Designing a nanobody against UPF0235 protein VV2877

A glutamate in a loop near the start of the chain puts a negative charge into the site studied here on UPF0235 protein VV2877. The binder is a 125-residue nanobody, numbered sequentially rather than by an antibody scheme. All structures and binding outcomes here are computational predictions, not experimental measurements.

Target sequence: MNPAVWLDGEDVVLRLYIQPKASRDKILGLHGDELKIAITAPPVDGKANGHLTKLLGKWFKVAKSLVTIEKGELGRHKQVRVHTPQQIPDEVKAIL

Starting nanobody: QVQLQESGGGLVQPGGSLRLSCAASGLTSSLYSMGWFRQAPGKEREFVAMIQIVLDLTDYADSVKGRFTISRDNGKNTVYLQMDSLKPEDTAVYYCAARLAPRGGVRPTEKDYSWGQGTQVTVSS

Predicted structure:
Amino acid sequence: MNPAVWLDGEDVVLRLYIQPKASRDKILGLHGDELKIAITAPPVDGKANGHLTKLLGKWFKVAKSLVTIEKGELGRHKQVRVHTPQQIPDEVKAIL
Amino acid sequence: QVQLQESGGGLVQPGGSLRLSCAASGLTSSLYSMGWFRQAPGKEREFVAMIQIVLDLTDYADSVKGRFTISRDNGKNTVYLQMDSLKPEDTAVYYCAARLAPRGGVRPTEKDYSWGQGTQVTVSS
């Protein structure tokens, strides 16, 4: 059973629940087997996904081209891979 | 060109221990990760353990968790693999692998590893 966040070789893989239209972008914490993330983008999948990949790139200090939505491109439950991160947010590191 | 030198292999009885070392030299930039793979005769090379030097995180293959420990010497670009409770199925050539810090957002591949020459580990009665 995969946890909410795990290492896969040099990559970090995240199981996310996305809360759109929030007042700020923020990691809200572990909820079951998912990491809940608030994002300011509207709940339009193309805009939400673009915002999410840019945001994760910023937080993990990689170009957004190194952030891949592997599952859940449509909807709020997503699996996202961050290739070779240069930084891991404290909230993510705490649950690795 | 990155050079990787393994040492510490040998013959050991089941239940025994060995400690492998891998020293990196010829570095032109910072290391991102170092680790160990192994290849038994007739099998494909398989992941054993890795340390992400930048993040100071470790990962292990399920088959070695709790028995093997990877560590590093910050001052010497050297990693170690402490192998305890060895089993005959751990018999393989163990290869050190290393990757330099990635550049320019290019997705790294397995072809980007530098590899050592390998060191034989044999676990037999």

In the starting model, the target's glutamate, E10, meets the binder's Y32 and S33 from CDR1 and R99 and Y113 from CDR3. CDR2 lies against the target's L7 and its loop around P85 to I88, while CDR3 also reaches the target's S65, L66, T68, H83 and T84. Each step makes one or more swaps in the incumbent, the best design so far, and is compared with it.

Step 1. The swaps are Y32R, L55R and R99T. Y32 packs on the target's E10, T84 and Q86 and hydrogen-bonds to its P85 backbone. L55 rests on the target's P85, Q87 and I88, and R99 forms a salt bridge with E10. The variant ranks lower, and the model cannot place it with confidence. Losing the ring, the nonpolar contact or the salt bridge could each be responsible.

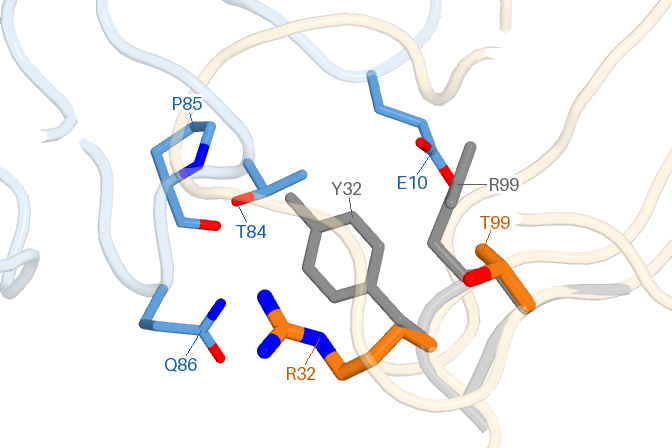
Y32R and R99T overlaid on the incumbent's pose near target E10, T84, P85 and Q86, with old side chains gray, new ones orange and target residues blue. Each close-up shows one of several predicted models, with close polar atoms joined by dashes; only those that persist from model to model count as bonds in the text.

Step 2. V106F enlarges a CDR3 residue that only grazes the target's L66. The ranking is essentially unchanged, so the incumbent stays. Phenylalanine also just brushes L66, suggesting that extra bulk finds little to press against here.

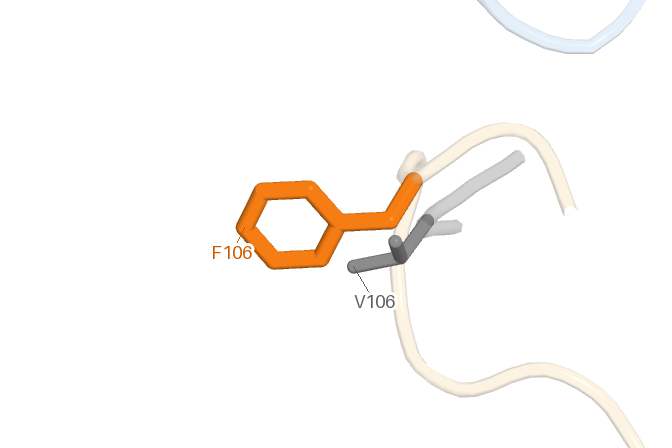
V106F, with no target residue close enough to be drawn.

Step 3. V54T puts a hydroxyl on a CDR2 residue in faint contact with the target's Q86. The modelled interaction is about as strong as before, and valine is kept. Threonine makes the same marginal contact. Elsewhere the binder's R107 loses its hydrogen bond to the target's T68, apparently at little cost.

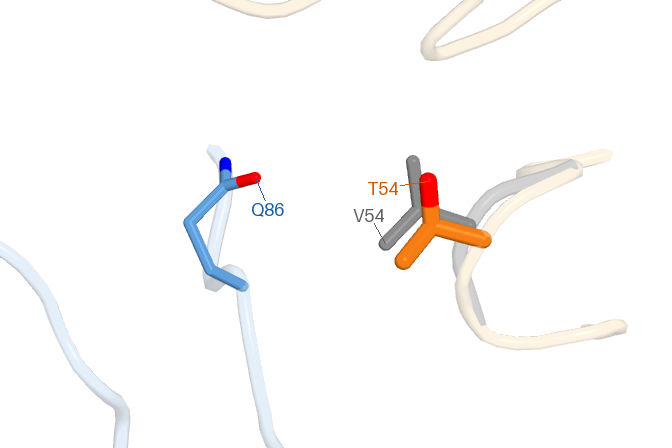
V54T beside target Q86.

Step 4. Y32F removes only the hydroxyl from the CDR1 tyrosine that lies on the target's E10, T84 and Q86 and bonds to the P85 backbone. This design is predicted to bind worse, with no reliable pose. Since the ring remains, the likely loss is the hydroxyl's hydrogen bond.

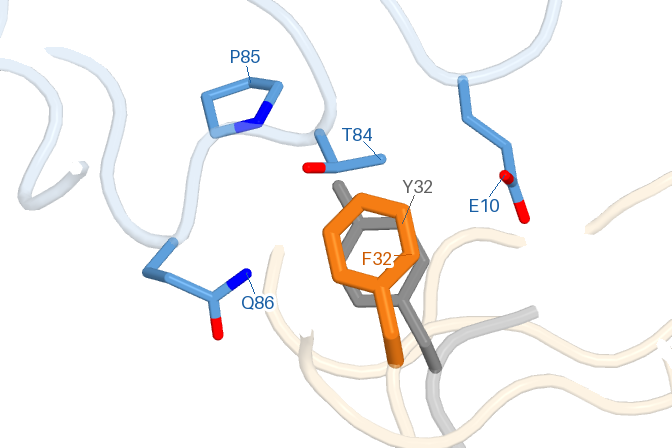
Y32F among target E10, T84, P85 and Q86.

Step 5. Y32L, S33I and Q52N come together. Y32 has the contacts just described, S33 packs on and hydrogen-bonds to the target's E10, and Q52 in CDR2 barely reaches E10. The combination is inferior by the score, and its placement is uncertain. Neither leucine nor isoleucine can replace a side-chain hydrogen bond, a plausible cause, though the swaps cannot be separated.

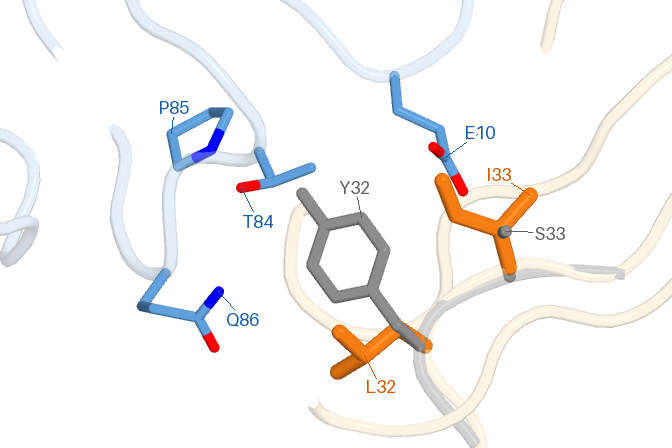
Y32L and S33I overlaid on the incumbent's pose near target E10, T84, P85 and Q86.

Step 6. L57R replaces a CDR2 leucine that sits against L7, on a strand of the target. The modelled interaction gets weaker, and no convincing complex emerges. A long, charged side chain is probably a poor partner for this nonpolar patch.

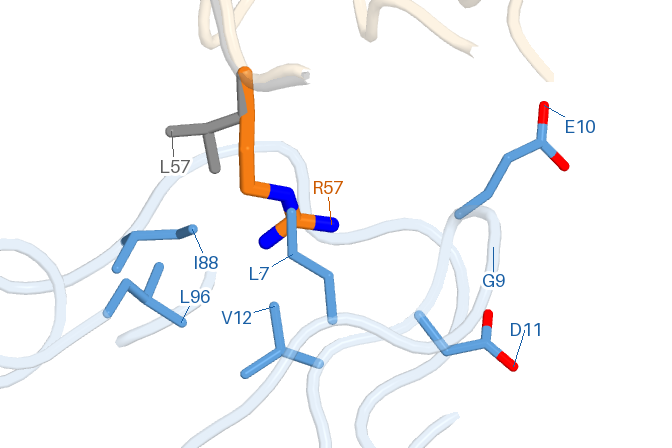
L57R overlaid on the incumbent's pose near target L7, V12, I88 and L96.

Step 7. S33T adds a methyl group to the serine that hydrogen-bonds to the target's E10. The swap is computed to be unfavorable, leaving the pose in doubt. Threonine still has a hydroxyl, so its branch may crowd the site or turn that hydroxyl away from the glutamate.

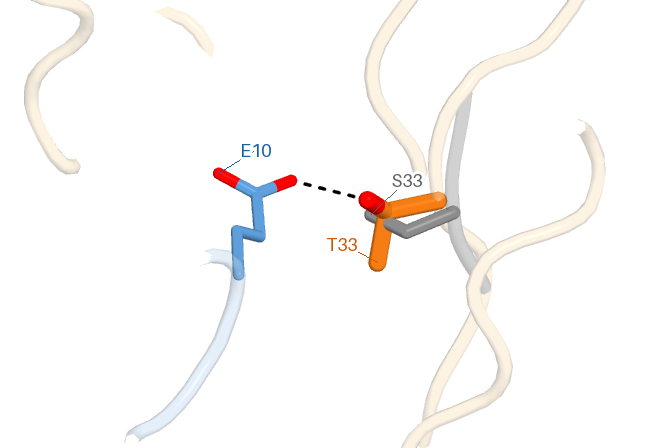
S33T beside target E10.

Step 8. L55W puts the largest side chain where leucine meets the target's P85, Q87 and I88. It ranks below the incumbent and has no dependable binding mode. Tryptophan is also hydrophobic, so size is the likelier problem against this loop.

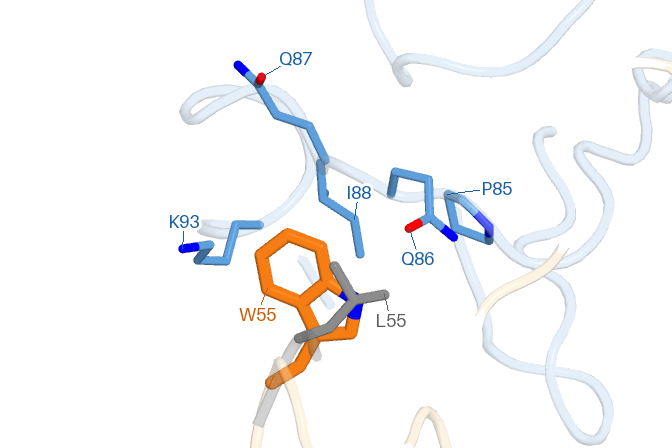
L55W near target P85, Q86, Q87, I88 and K93.

Step 9. M50D changes a CDR2 methionine that hardly touches the target's E10. Predicted binding is worse, and the model settles on no pose. So faint a contact does not explain the result, but aspartate may repel E10 or disturb the nanobody's own packing.

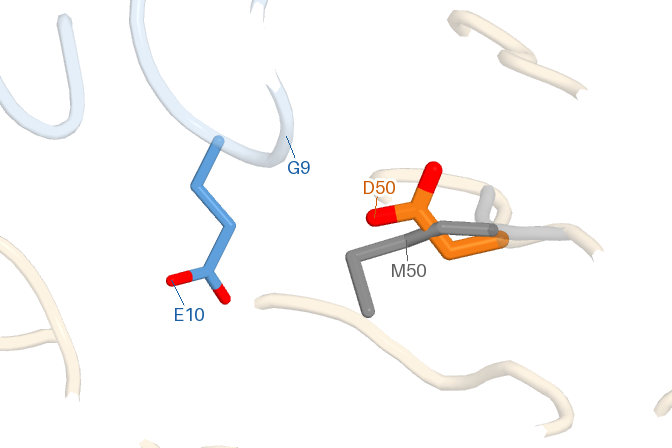
M50D overlaid on the incumbent's pose near target G9 and E10.

Step 10. R107E reverses the charge of a CDR3 arginine that lies along the target's L66 and H83 and hydrogen-bonds to its T68. By the score the variant is inferior, and it cannot be positioned reliably. The T68 bond looked dispensable in step 3, so the shorter reach or the negative charge is the more likely cause.

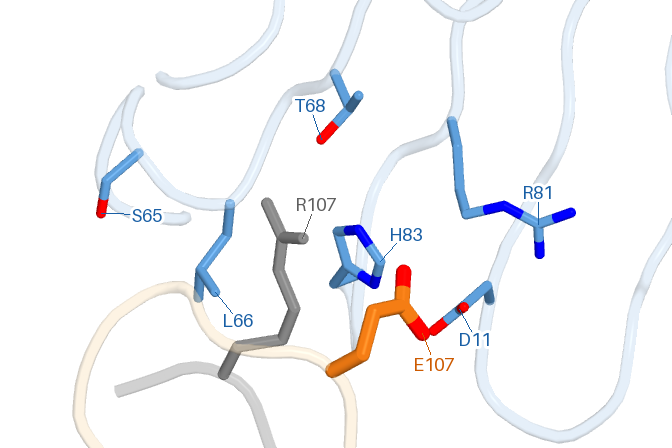
R107E overlaid on the incumbent's pose near target S65, L66, T68 and H83.

Step 11. S33N offers an amide in place of the hydroxyl that bonds to the target's E10. The design ranks lower, without a trustworthy pose. Asparagine can donate a hydrogen bond, but like threonine and isoleucine it is larger than serine, which suggests that space here is tight.

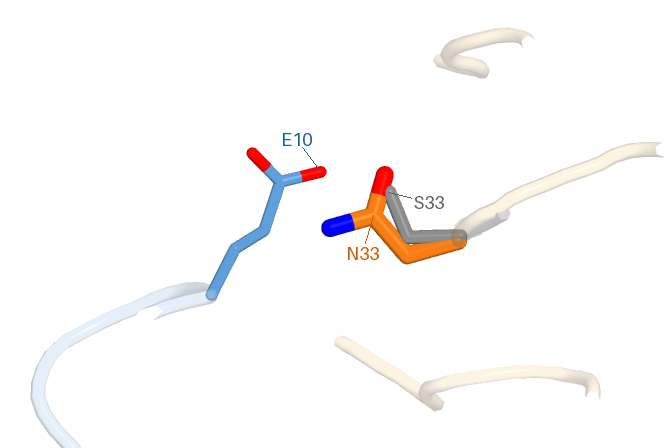
S33N overlaid on the incumbent's pose beside target E10.

Step 12. S29G and S30N change CDR1 residues with no stable target contact, while L55V shortens the leucine on the target's P85, Q87 and I88. The modelled interaction gets stronger, and all three swaps enter the incumbent. G29 and N30 still make no steady contact. V55 keeps leucine's partners, adds the target's Q86, and hydrogen-bonds through its backbone to K93 on a target helix. The binder's V54 now packs on Q86 and its L57 on K93, while R107 loses its packing on L66. A smaller residue may let CDR2 settle closer, but the CDR1 swaps could also contribute.

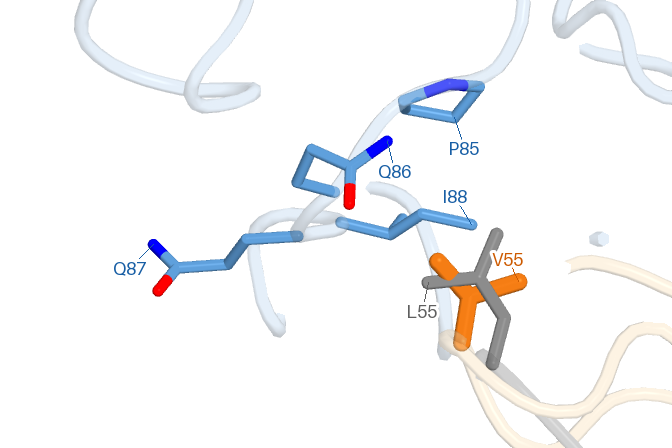
L55V against target P85, Q86, Q87 and I88.

Step 13. Y32L is now tried alone. In this incumbent, the tyrosine packs on the target's E10, T84 and P85 and still bonds to the P85 backbone. The variant is predicted to bind far worse, and its pose is unresolved. Leucine supplies neither the flat ring nor the hydroxyl, and probably cannot bridge the two target loops.

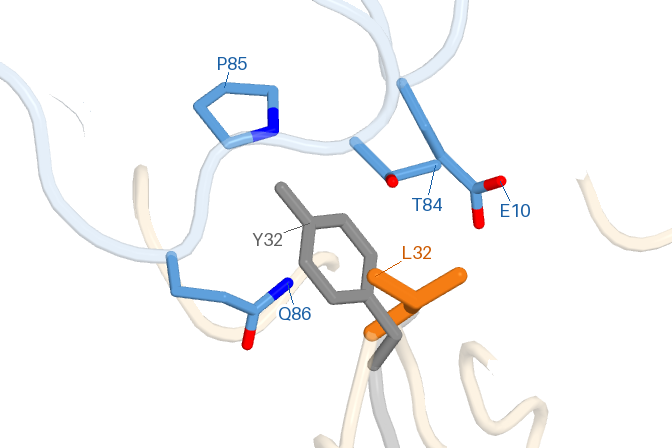
Y32L among target E10, T84, P85 and Q86.

Step 14. A101I enlarges a CDR3 alanine that has no lasting contact with the target. The score hardly distinguishes the two designs, and alanine stays. Isoleucine just reaches the target's Q86, while the binder's V55 loses its packing on P85. This position seems peripheral.

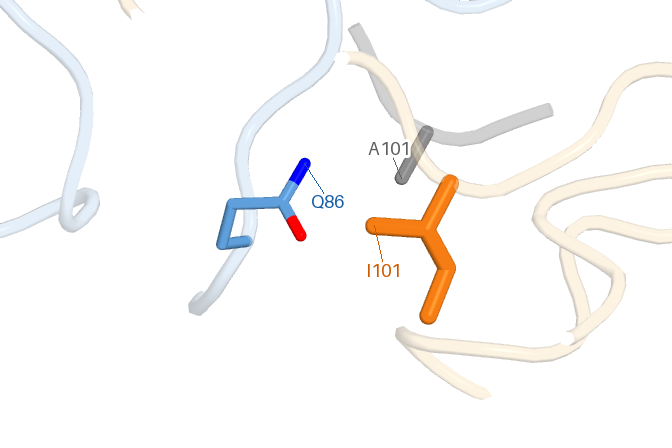
A101I near target Q86.

Step 15. Y32H puts a smaller, polar ring in place of the tyrosine spanning the target's E10, T84 and P85. The design ranks far lower, with no credible placement. Histidine can form hydrogen bonds, but it is probably too short to reach the P85 backbone as tyrosine does.

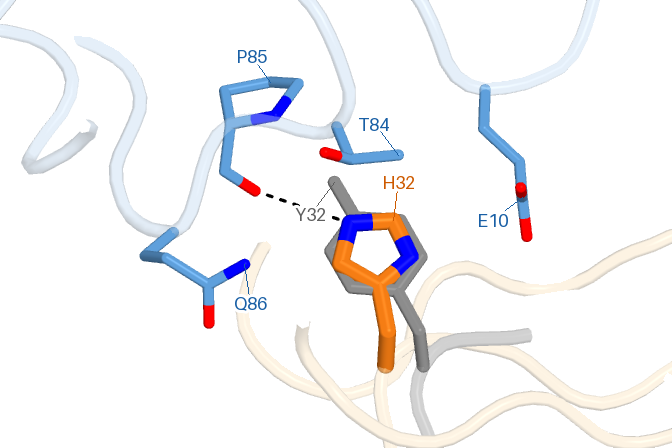
Y32H among target E10, T84, P85 and Q86.

Step 16. Q52L replaces a CDR2 glutamine that, in the current incumbent, packs on the target's E10 and hydrogen-bonds to its G9 backbone. The swap is computed to be highly favorable and is carried forward. Leucine keeps the E10 packing and gives up the G9 bond. Elsewhere V55 loses its packing on the target's P85, and R107 loses a hydrogen bond to the target's H83. These contacts do not explain so large a gain. One possibility is that leucine covers the carbon stem of E10 without the cost of stripping water from an amide.

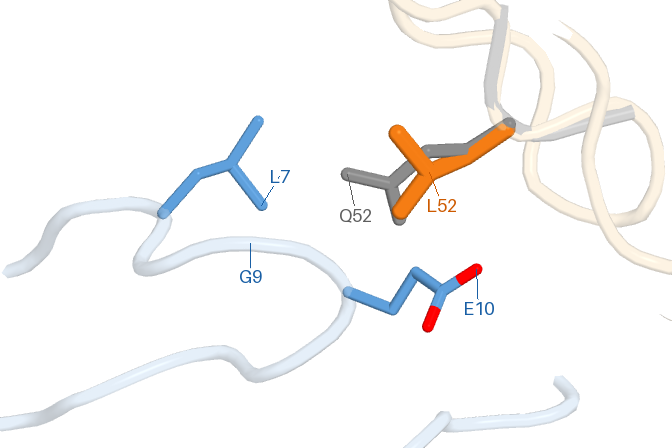
Q52L near target L7, G9 and E10.

Step 17. L57N puts a short amide where leucine now contacts both L7 and K93 of the target. The modelled interaction becomes much weaker, and no pose is well supported. Together with the arginine of step 6, this suggests that the position needs a nonpolar side chain, suited to L7 and the carbon chain of K93.

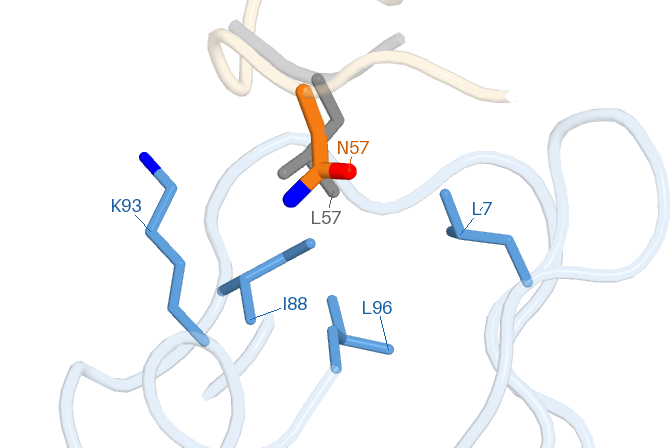
L57N near target L7, I88, K93 and L96.

Step 18. Y113V removes a CDR3 tyrosine that packs on the target's E10 and hydrogen-bonds to it. The variant is superior by the score and becomes the incumbent. Valine makes no persistent target contact, but the binder's L52 now packs on the target's L7. With Y32, S33 and R99 still engaging E10, the tyrosine may have been dispensable, and its removal may allow a better fit.

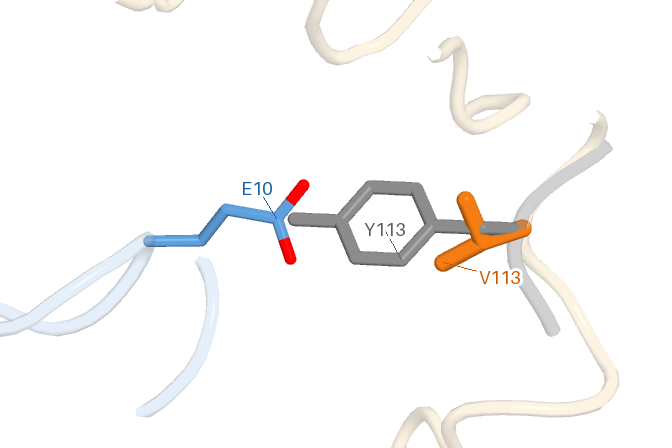
Y113V near target E10.

The best design overall carries S29G, S30N, Q52L, L55V and Y113V. It ranks far above the starting nanobody, although its predicted interface is only moderately confident.

Final nanobody: QVQLQESGGGLVQPGGSLRLSCAASGLTGNLYSMGWFRQAPGKEREFVAMILIVVDLTDYADSVKGRFTISRDNGKNTVYLQMDSLKPEDTAVYYCAARLAPRGGVRPTEKDVSWGQGTQVTVSS

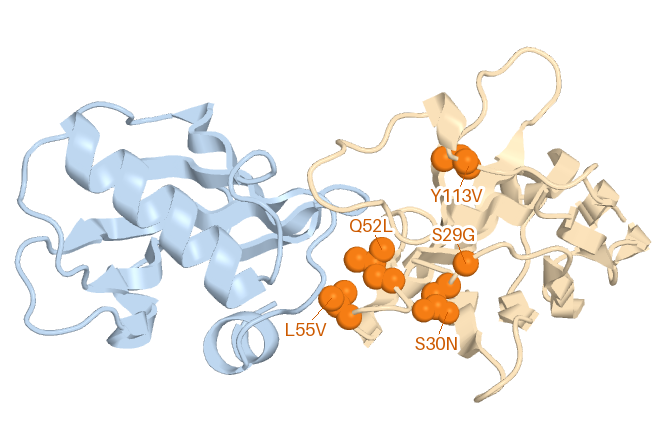
The whole final complex, with the target pale blue, the binder pale orange and the side chains that differ from the start as orange spheres.

The predictions favor a binder that surrounds the target's E10 with precisely sized partners. Tyrosine at binder position 32 lies across E10, T84 and P85 and bonds to the P85 backbone, and serine at 33 gives E10 a hydrogen bond from a small side chain. Every replacement tried at either position ranks lower. R99 supplies a salt bridge, though it is never changed alone.

In CDR2, the predictions favor moderately sized nonpolar side chains: leucine at 52 against the target's L7 and E10, leucine at 57 against L7 and K93, and probably valine at 55 along Q86 to I88. In CDR3, they favor keeping R107 over the target's L66 and H83. The binder's D59 on L7, P102 and P108 on T84, and G105 backbone bond to S65 complete the interface but are untested.

The models argue against tryptophan at 55, polar or charged residues at 57, and acids at 50 or 107. Extra bulk at 101 or 106 and a hydroxyl at 54 bring no predicted gain. Nor does every hydrogen bond need preserving, since the design ranks higher with nonpolar residues at 52 and 113 in place of side chains that made one.